# Side-chain changes in a minibinder against the ribonuclease P protein component

The target was the protein component of ribonuclease P from Hyphomicrobiales.

Target sequence: MPGAGKPSGPQPGRLLKRAEFLAVRRGEKRRGRLFLVEVLDRGDDKTPRVGYTVTKKVGNAVVRNRVRRRLKEAVRTHAAHDMQPGNDYVIVGREDVLGATFDQLRVELSRRIRGSR

Starting minibinder sequence: HGEENVELTEEDKKFLEEMEEEMKKVLKASPEERDKIITKMFEMVREAFKGSPYRAKAFKILEKVADGEIKDVDEFVKELEKQLRAYAAEQ

In silico complex, binder last:
Amino acid sequence: MPGAGKPSGPQPGRLLKRAEFLAVRRGEKRRGRLFLVEVLDRGDDKTPRVGYTVTKKVGNAVVRNRVRRRLKEAVRTHAAHDMQPGNDYVIVGREDVLGATFDQLRVELSRRIRGSR
Amino acid sequence: HGEENVELTEEDKKFLEEMEEEMKKVLKASPEERDKIITKMFEMVREAFKGSPYRAKAFKILEKVADGEIKDVDEFVKELEKQLRAYAAEQ
Repeated sequence: MPGAGKPSGPQPGRLLKRAEFLAVRRGEKRRGRLFLVEVLDRGDDKTPRVGYTVTKKVGNAVVRNRVRRRLKEAVRTHAAHDMQPGNDYVIVGREDVLGATFDQLRVELSRRIRGSR
Repeated sequence: HGEENVELTEEDKKFLEEMEEEMKKVLKASPEERDKIITKMFEMVREAFKGSPYRAKAFKILEKVADGEIKDVDEFVKELEKQLRAYAAEQ
């Protein structure tokens, strides 16, 4: 799928530091079948940011990295449209994500990013 | 602008006292306990600055605590108080 999906507009920033994930952990939780999305309203109007974690139950490091890449791609090509300024999002991949098609990931991510606003 | 002269509410004073106590716990905690306490402190800031344009700045102060950039309890409380007074001045 390299190059198959162009970025669909402005892209979110990345959450990379542990402190950033800690801040979002107590935010709103939007549960789905394939993943959990944690959302934090920072209270500003700056670019949204996204982070990715994958639970250890999903598999070894190779498997978890593959899931992470699939989630990043779904955000890059689709769900980024749904992210709102001033918000930080953490997408937590769960075991059921392994059996999901890319289309299922896209739809569920968009729904979770939009739906609990 | 006179932000130093704004009287904090009793609720604000209580918040600062609670955050001071949590910061003291952070300084004594193991790494795992520290993360839990800091996570709780983020929640406390989120609620205390509900609707405030200063929430993001208060979050940055907590990030500095998590990163070890702020280790002094009085410095931490003073920085938080500054944001709280700024918000209060806009009420």

All structures here were predicted, and every binding outcome was inferred from them rather than measured.

## Trial 1: R46N

Changing R46 in the binder's second helix to asparagine lowered computed binding relative to the starting design, which remained the parent sequence. The change exchanged a long, positively charged side chain for a short, neutral amide. Neither design could be placed on the target with confidence, so no particular contact could account for the decline.

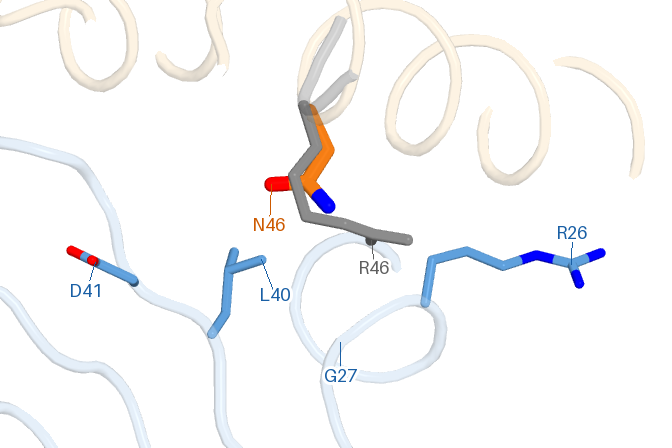
R46N is shown with the old side chain in gray, the new one in orange, and target residues R26, G27, L40 and D41 in blue. Only one of the repeated predictions is pictured each time, with dashes for its possible hydrogen bonds; the description keeps to bonds found in a majority of the models.

## Trial 2: D35I

The D35I variant ranked lower than the parent sequence and was set aside. Isoleucine put a branched hydrocarbon on the second helix where a carboxylate had been. The binding mode was uncertain both before and after, leaving it unclear whether the lost charge or the added hydrophobic bulk mattered.

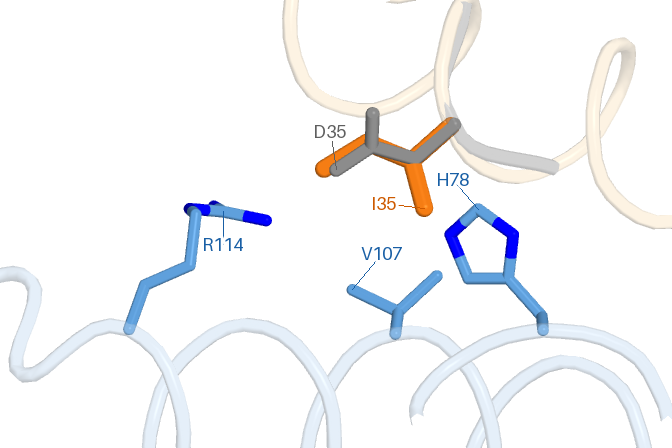
D35I is shown with target residues H78, V107 and R114, the parent binder being superimposed on the variant's pose.

## Trial 3: E63K

Predicted affinity was lower with E63K, a charge reversal in the binder's third helix, and glutamate was retained. An extra positive charge may have been unwelcome against a target so rich in arginine, but there was no reliable pose of either design in which to check this.

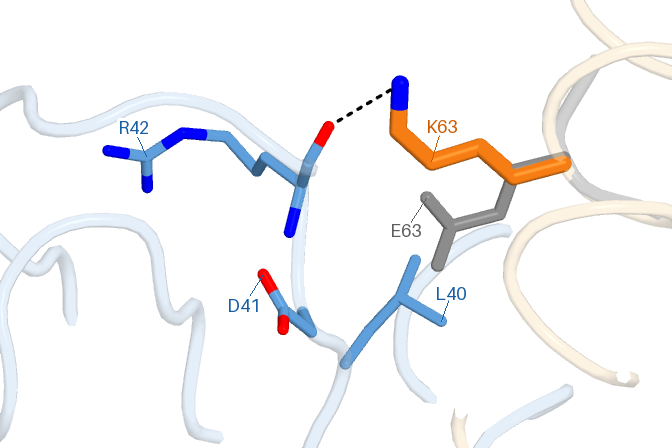
E63K appears with target residues L40, D41 and R42, with the parent binder overlaid on the variant's pose.

## Trial 4: T39D

T39D underperformed the parent sequence in silico and was dropped. It replaced a small, neutral hydroxyl-bearing residue in the second helix with an acid. Both models were too uncertain to interpret, although the result suggested that simply adding negative charge was not enough to engage this basic target.

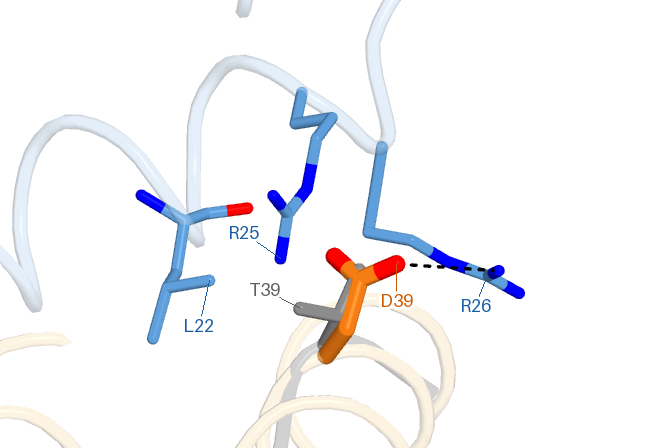
The T39D site is drawn with target residues L22, R25 and R26.

## Trial 5: R55K

Computed binding went down with R55K in the third helix, so the parent sequence stood. Lysine preserved the positive charge but lacked the flat guanidinium group with which arginine can donate several hydrogen bonds. Whether that difference mattered could not be read from two uncertain poses.

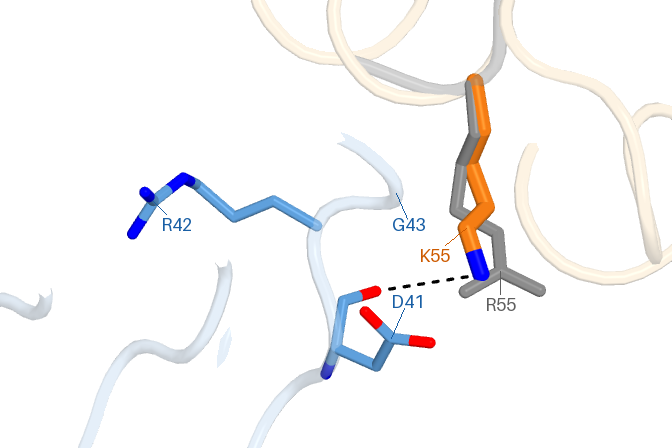
This view of R55K includes target residues D41, R42 and G43.

## Trial 6: D35E

The conservative change D35E ranked lower and was not kept. It lengthened the acidic side chain by one methylene group, and the binder still had no well-defined place on the target. Since isoleucine had also fared worse, charge alone seemed insufficient to describe the preference for aspartate at this position.

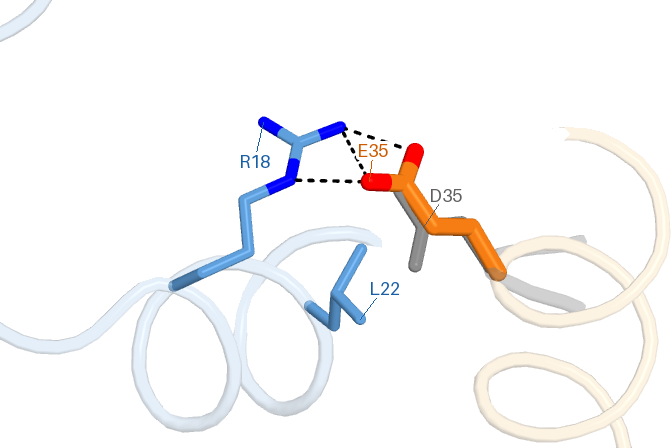
D35E is shown alongside target residues R18 and L22.

## Trial 7: A66F

With A66F, predicted affinity fell below that of the parent sequence, and alanine stayed. The change replaced a methyl group on the third helix with a large aromatic side chain. Such a ring can contribute when it meets a complementary surface, but neither model was dependable enough to reveal a partner or a clash.

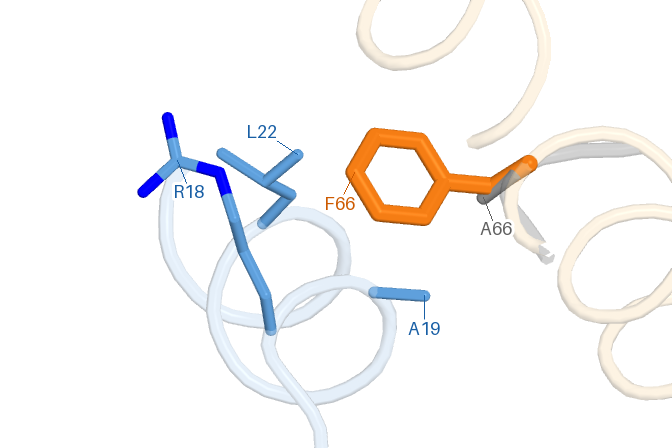
A66F is drawn together with target residues R18, A19 and L22.

## Trial 8: R55M

R55M underperformed in silico and was discarded. Methionine kept a long, flexible side chain while removing the charge, and the binding mode remained unresolved. Taken with the lysine result, this suggested that neither length nor positive charge alone could stand in for arginine at binder position 55.

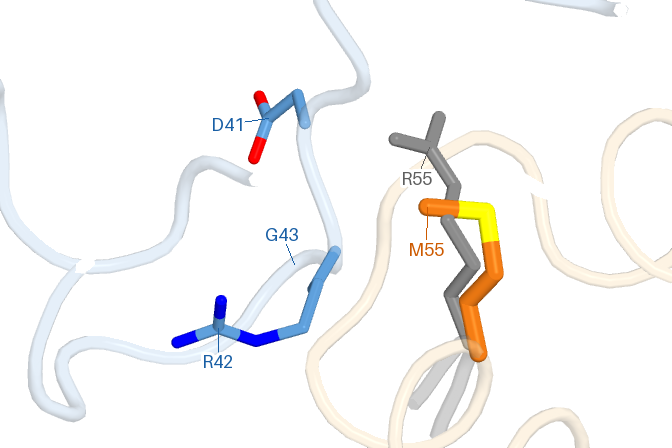
The R55M site appears with target residues D41, R42 and G43.

## Trial 9: T39W

Computed binding went down with T39W, leaving the starting design as the parent sequence. A bulky indole had now joined a carboxylate as an unfavorable replacement for this second-helix threonine. With no trustworthy placement before or after the change, the contacts offered no explanation.

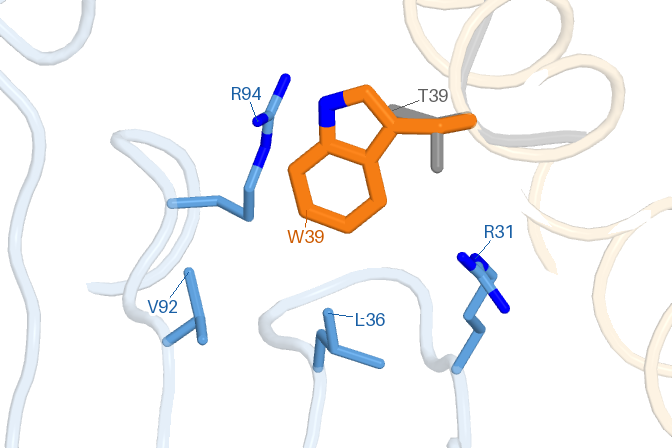
T39W is shown with target residues R31, L36, V92 and R94, the parent binder being laid onto the variant's pose.

## Trial 10: R46Y

R46Y ranked far higher than the starting design and became the new parent sequence. Where the arginine-bearing binder had lacked a reliable pose, the variant adopted a defined one, with Y46 on its second helix resting against target L40.

Tyrosine offered a broad aromatic face suited to the nonpolar side chain of leucine, and it removed a positive charge from a binder approaching a basic protein. Asparagine had removed the same charge and ranked lower, so the benefit probably depended on the ring and its packing.

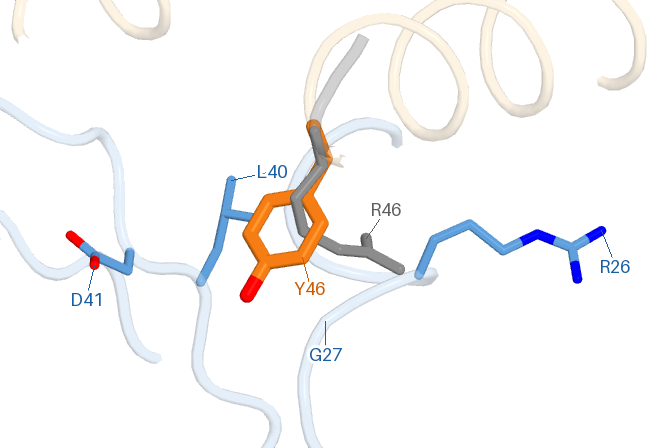
R46Y is drawn with target residues R26, G27, L40 and D41.

## Trial 11: E43D

Predicted affinity was lower when E43D was added to the Y46 parent sequence, and the change was not carried forward. Binder E43, on the second helix, had both packed against target R26 and formed a salt bridge with it. D43 still touched the arginine but no longer made the ion pair. The charge was the same, so the likely cause was the shorter reach of aspartate.

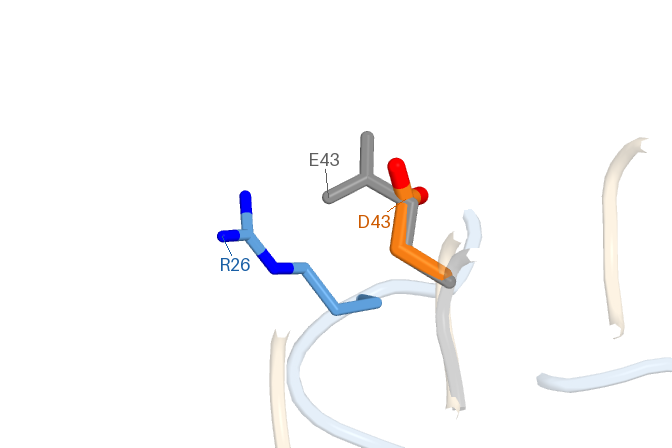
E43D is shown with target residue R26.

## Trial 12: E63W

Computed binding dropped sharply with E63W, and the parent sequence was retained. Binder E63 had lain against target A19, close to the like charge of target E20. Removing the acid might have been expected to relieve repulsion, yet with tryptophan the binder could no longer be placed confidently. The indole may have been too large for this site, or glutamate may have served a purpose that its contacts did not reveal.

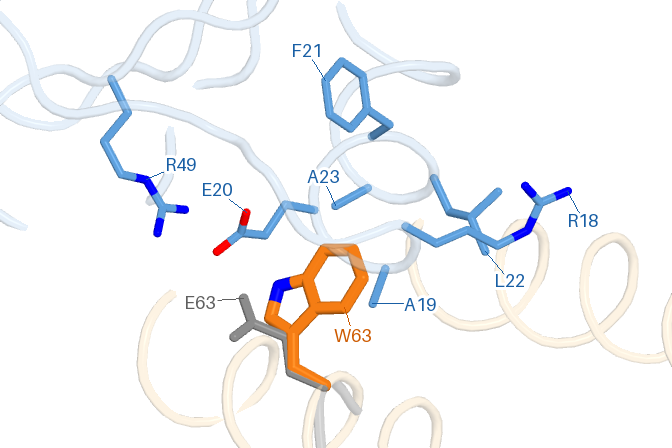
E63W is shown with target residues R18, A19, E20, F21, L22, A23 and R49, the variant being superimposed on the parent's pose.

## Trial 13: T39G

T39G outperformed the parent sequence in silico by a wide margin and was carried forward together with R46Y. Binder T39 had packed against target R26, whereas G39 only grazed target L22 and R26. Elsewhere, the backbone of binder K36 gained a hydrogen bond to target R26, while binder F42 lost its contact with target L22.

Glycine usually costs a helix some stability and has no side chain to bury. Here, removing the side chain plausibly made room for target R26 to reach the binder's backbone. A need for space would also fit the lower rankings of aspartate and tryptophan, although those were tested before Y46 was present.

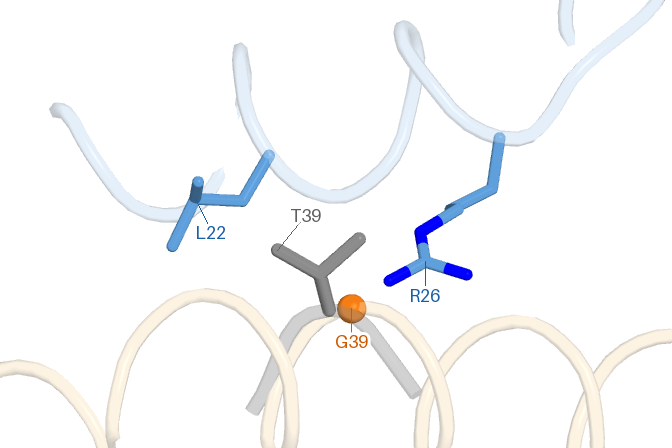
The T39G site is drawn with target residues L22 and R26.

## Trial 14: E43D

Tried again, now alongside G39 and Y46, E43D ranked lower than the parent sequence and was rejected. This time aspartate preserved both the packing and the salt bridge with target R26. The losses lay elsewhere: the hydrogen bond from the binder's K36 backbone to target R26 disappeared, as did the contact between binder F42 and target A19.

The shorter acid may have maintained its ion pair only through a shift that disturbed neighboring interactions. In both backgrounds, glutamate appeared to have the better length for engaging target R26.

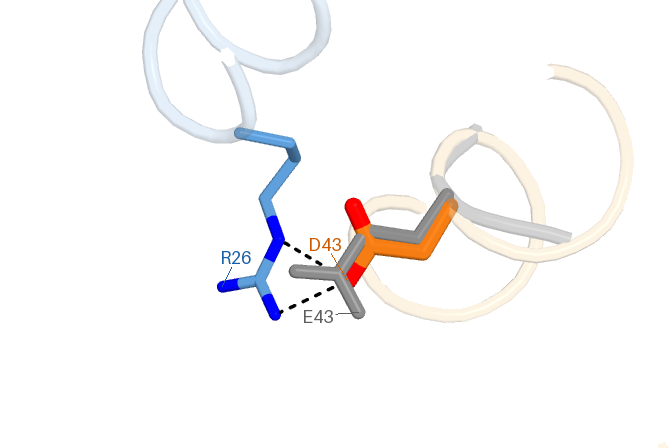
E43D, in the binder carrying G39, appears with target residue R26.

## Trial 15: E63H

Predicted affinity was far lower with E63H, so glutamate remained. In the parent sequence, binder E63 still touched target A19 and sat near target E20; with histidine, the binding mode became uncertain. Histidine is much smaller than tryptophan, which made bulk alone a weaker explanation for this position. The lysine, tryptophan and histidine changes had all removed a negative charge, suggesting that the acid suited the basic target as a whole, although no salt bridge supported that reading.

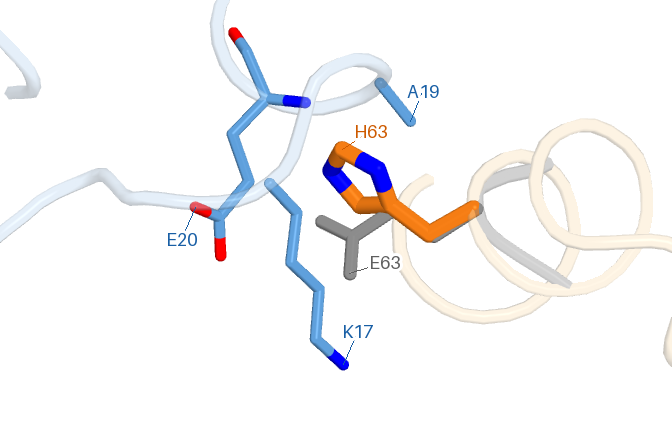
E63H is shown with target residues K17, A19 and E20, with the variant overlaid on the parent's pose.

## Trial 16: F42L

F42L sent computed binding down steeply and was not adopted. Binder F42, in the second helix, had covered target A19 and A23, whereas leucine contacted target L22 and A23. Binder F59 also lost its packing against target R42. Two seemingly favorable effects did not compensate: the backbone of binder G39 gained a hydrogen bond to target R26, and binder K60 was no longer close to the like charge of target R49.

Two alanines a helical turn apart present a shallow nonpolar surface. A flat phenyl ring probably covered it better than branched leucine did, and may have helped keep the third helix seated.

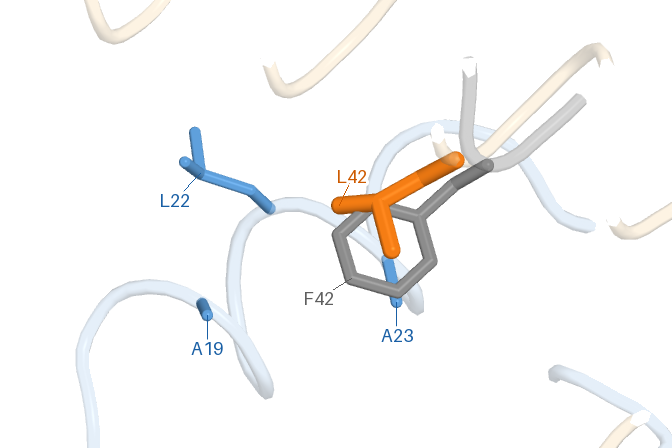
F42L is drawn with target residues A19, L22 and A23.

## Trial 17: D67E

Predicted affinity was essentially unchanged by D67E, and the parent sequence was kept. Binder D67, in the third helix, made only glancing contact with target K17, and glutamate did the same. The position appeared to lie at the rim of the interface, where the length of the acid mattered little.

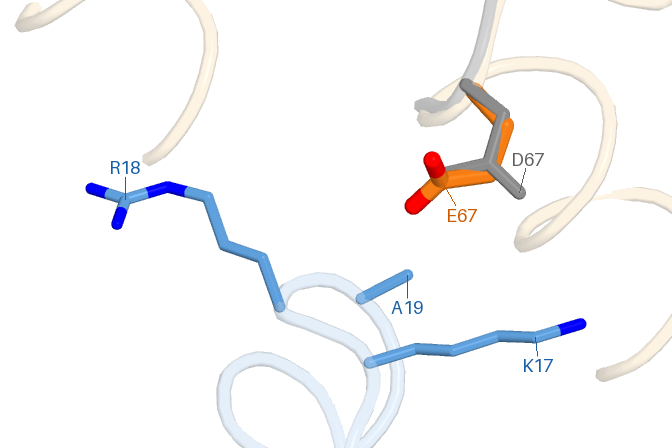
D67E is shown with target residues K17, R18 and A19.

## The resulting design: T39G/R46Y

The best design overall carried T39G/R46Y. It ranked far higher than the starting design, and its interface was predicted with confidence.

Final sequence: HGEENVELTEEDKKFLEEMEEEMKKVLKASPEERDKIIGKMFEMVYEAFKGSPYRAKAFKILEKVADGEIKDVDEFVKELEKQLRAYAAEQ

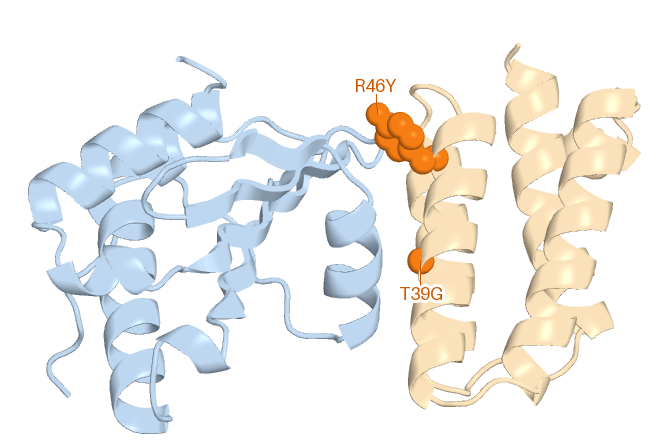
The whole final complex is shown with the target in pale blue, the binder in pale orange, and the changed residues of T39G/R46Y as orange spheres.

## What the predictions favored against this target

The predictions favored a binder that laid two helices across the target's R18 to R26 helix and its L40 to D44 segment. Aromatic side chains supplied much of the packing: binder F42 on target A19 and A23, binder Y46 on target L40 and D41, and binder F59 on target L40 and R42. Single changes supported phenylalanine at position 42 and tyrosine at 46, while the role of F59 was inferred from the models alone.

Target R26 appeared to need both room and an acid of sufficient length. Glycine at binder position 39 and glutamate at 43 provided these, accompanied by a hydrogen bond to the binder's K36 backbone. Further salt bridges joined binder D35 to target R18 and binder R55 to target D41, whose backbone also accepted a hydrogen bond from that arginine. Aspartate at 35 and arginine at 55 outranked their replacements, though only in designs with uncertain poses. Binder P53 and A56 met the target's R42 to D44 loop but were never varied.

The changes to avoid, by these predictions, were leucine at binder position 42, a shorter acid at 43, bulk or negative charge at 39, and arginine or asparagine in place of the ring at 46. Glutamate at binder position 63 was also best left alone: despite its proximity to target E20, every replacement tried lowered computed binding.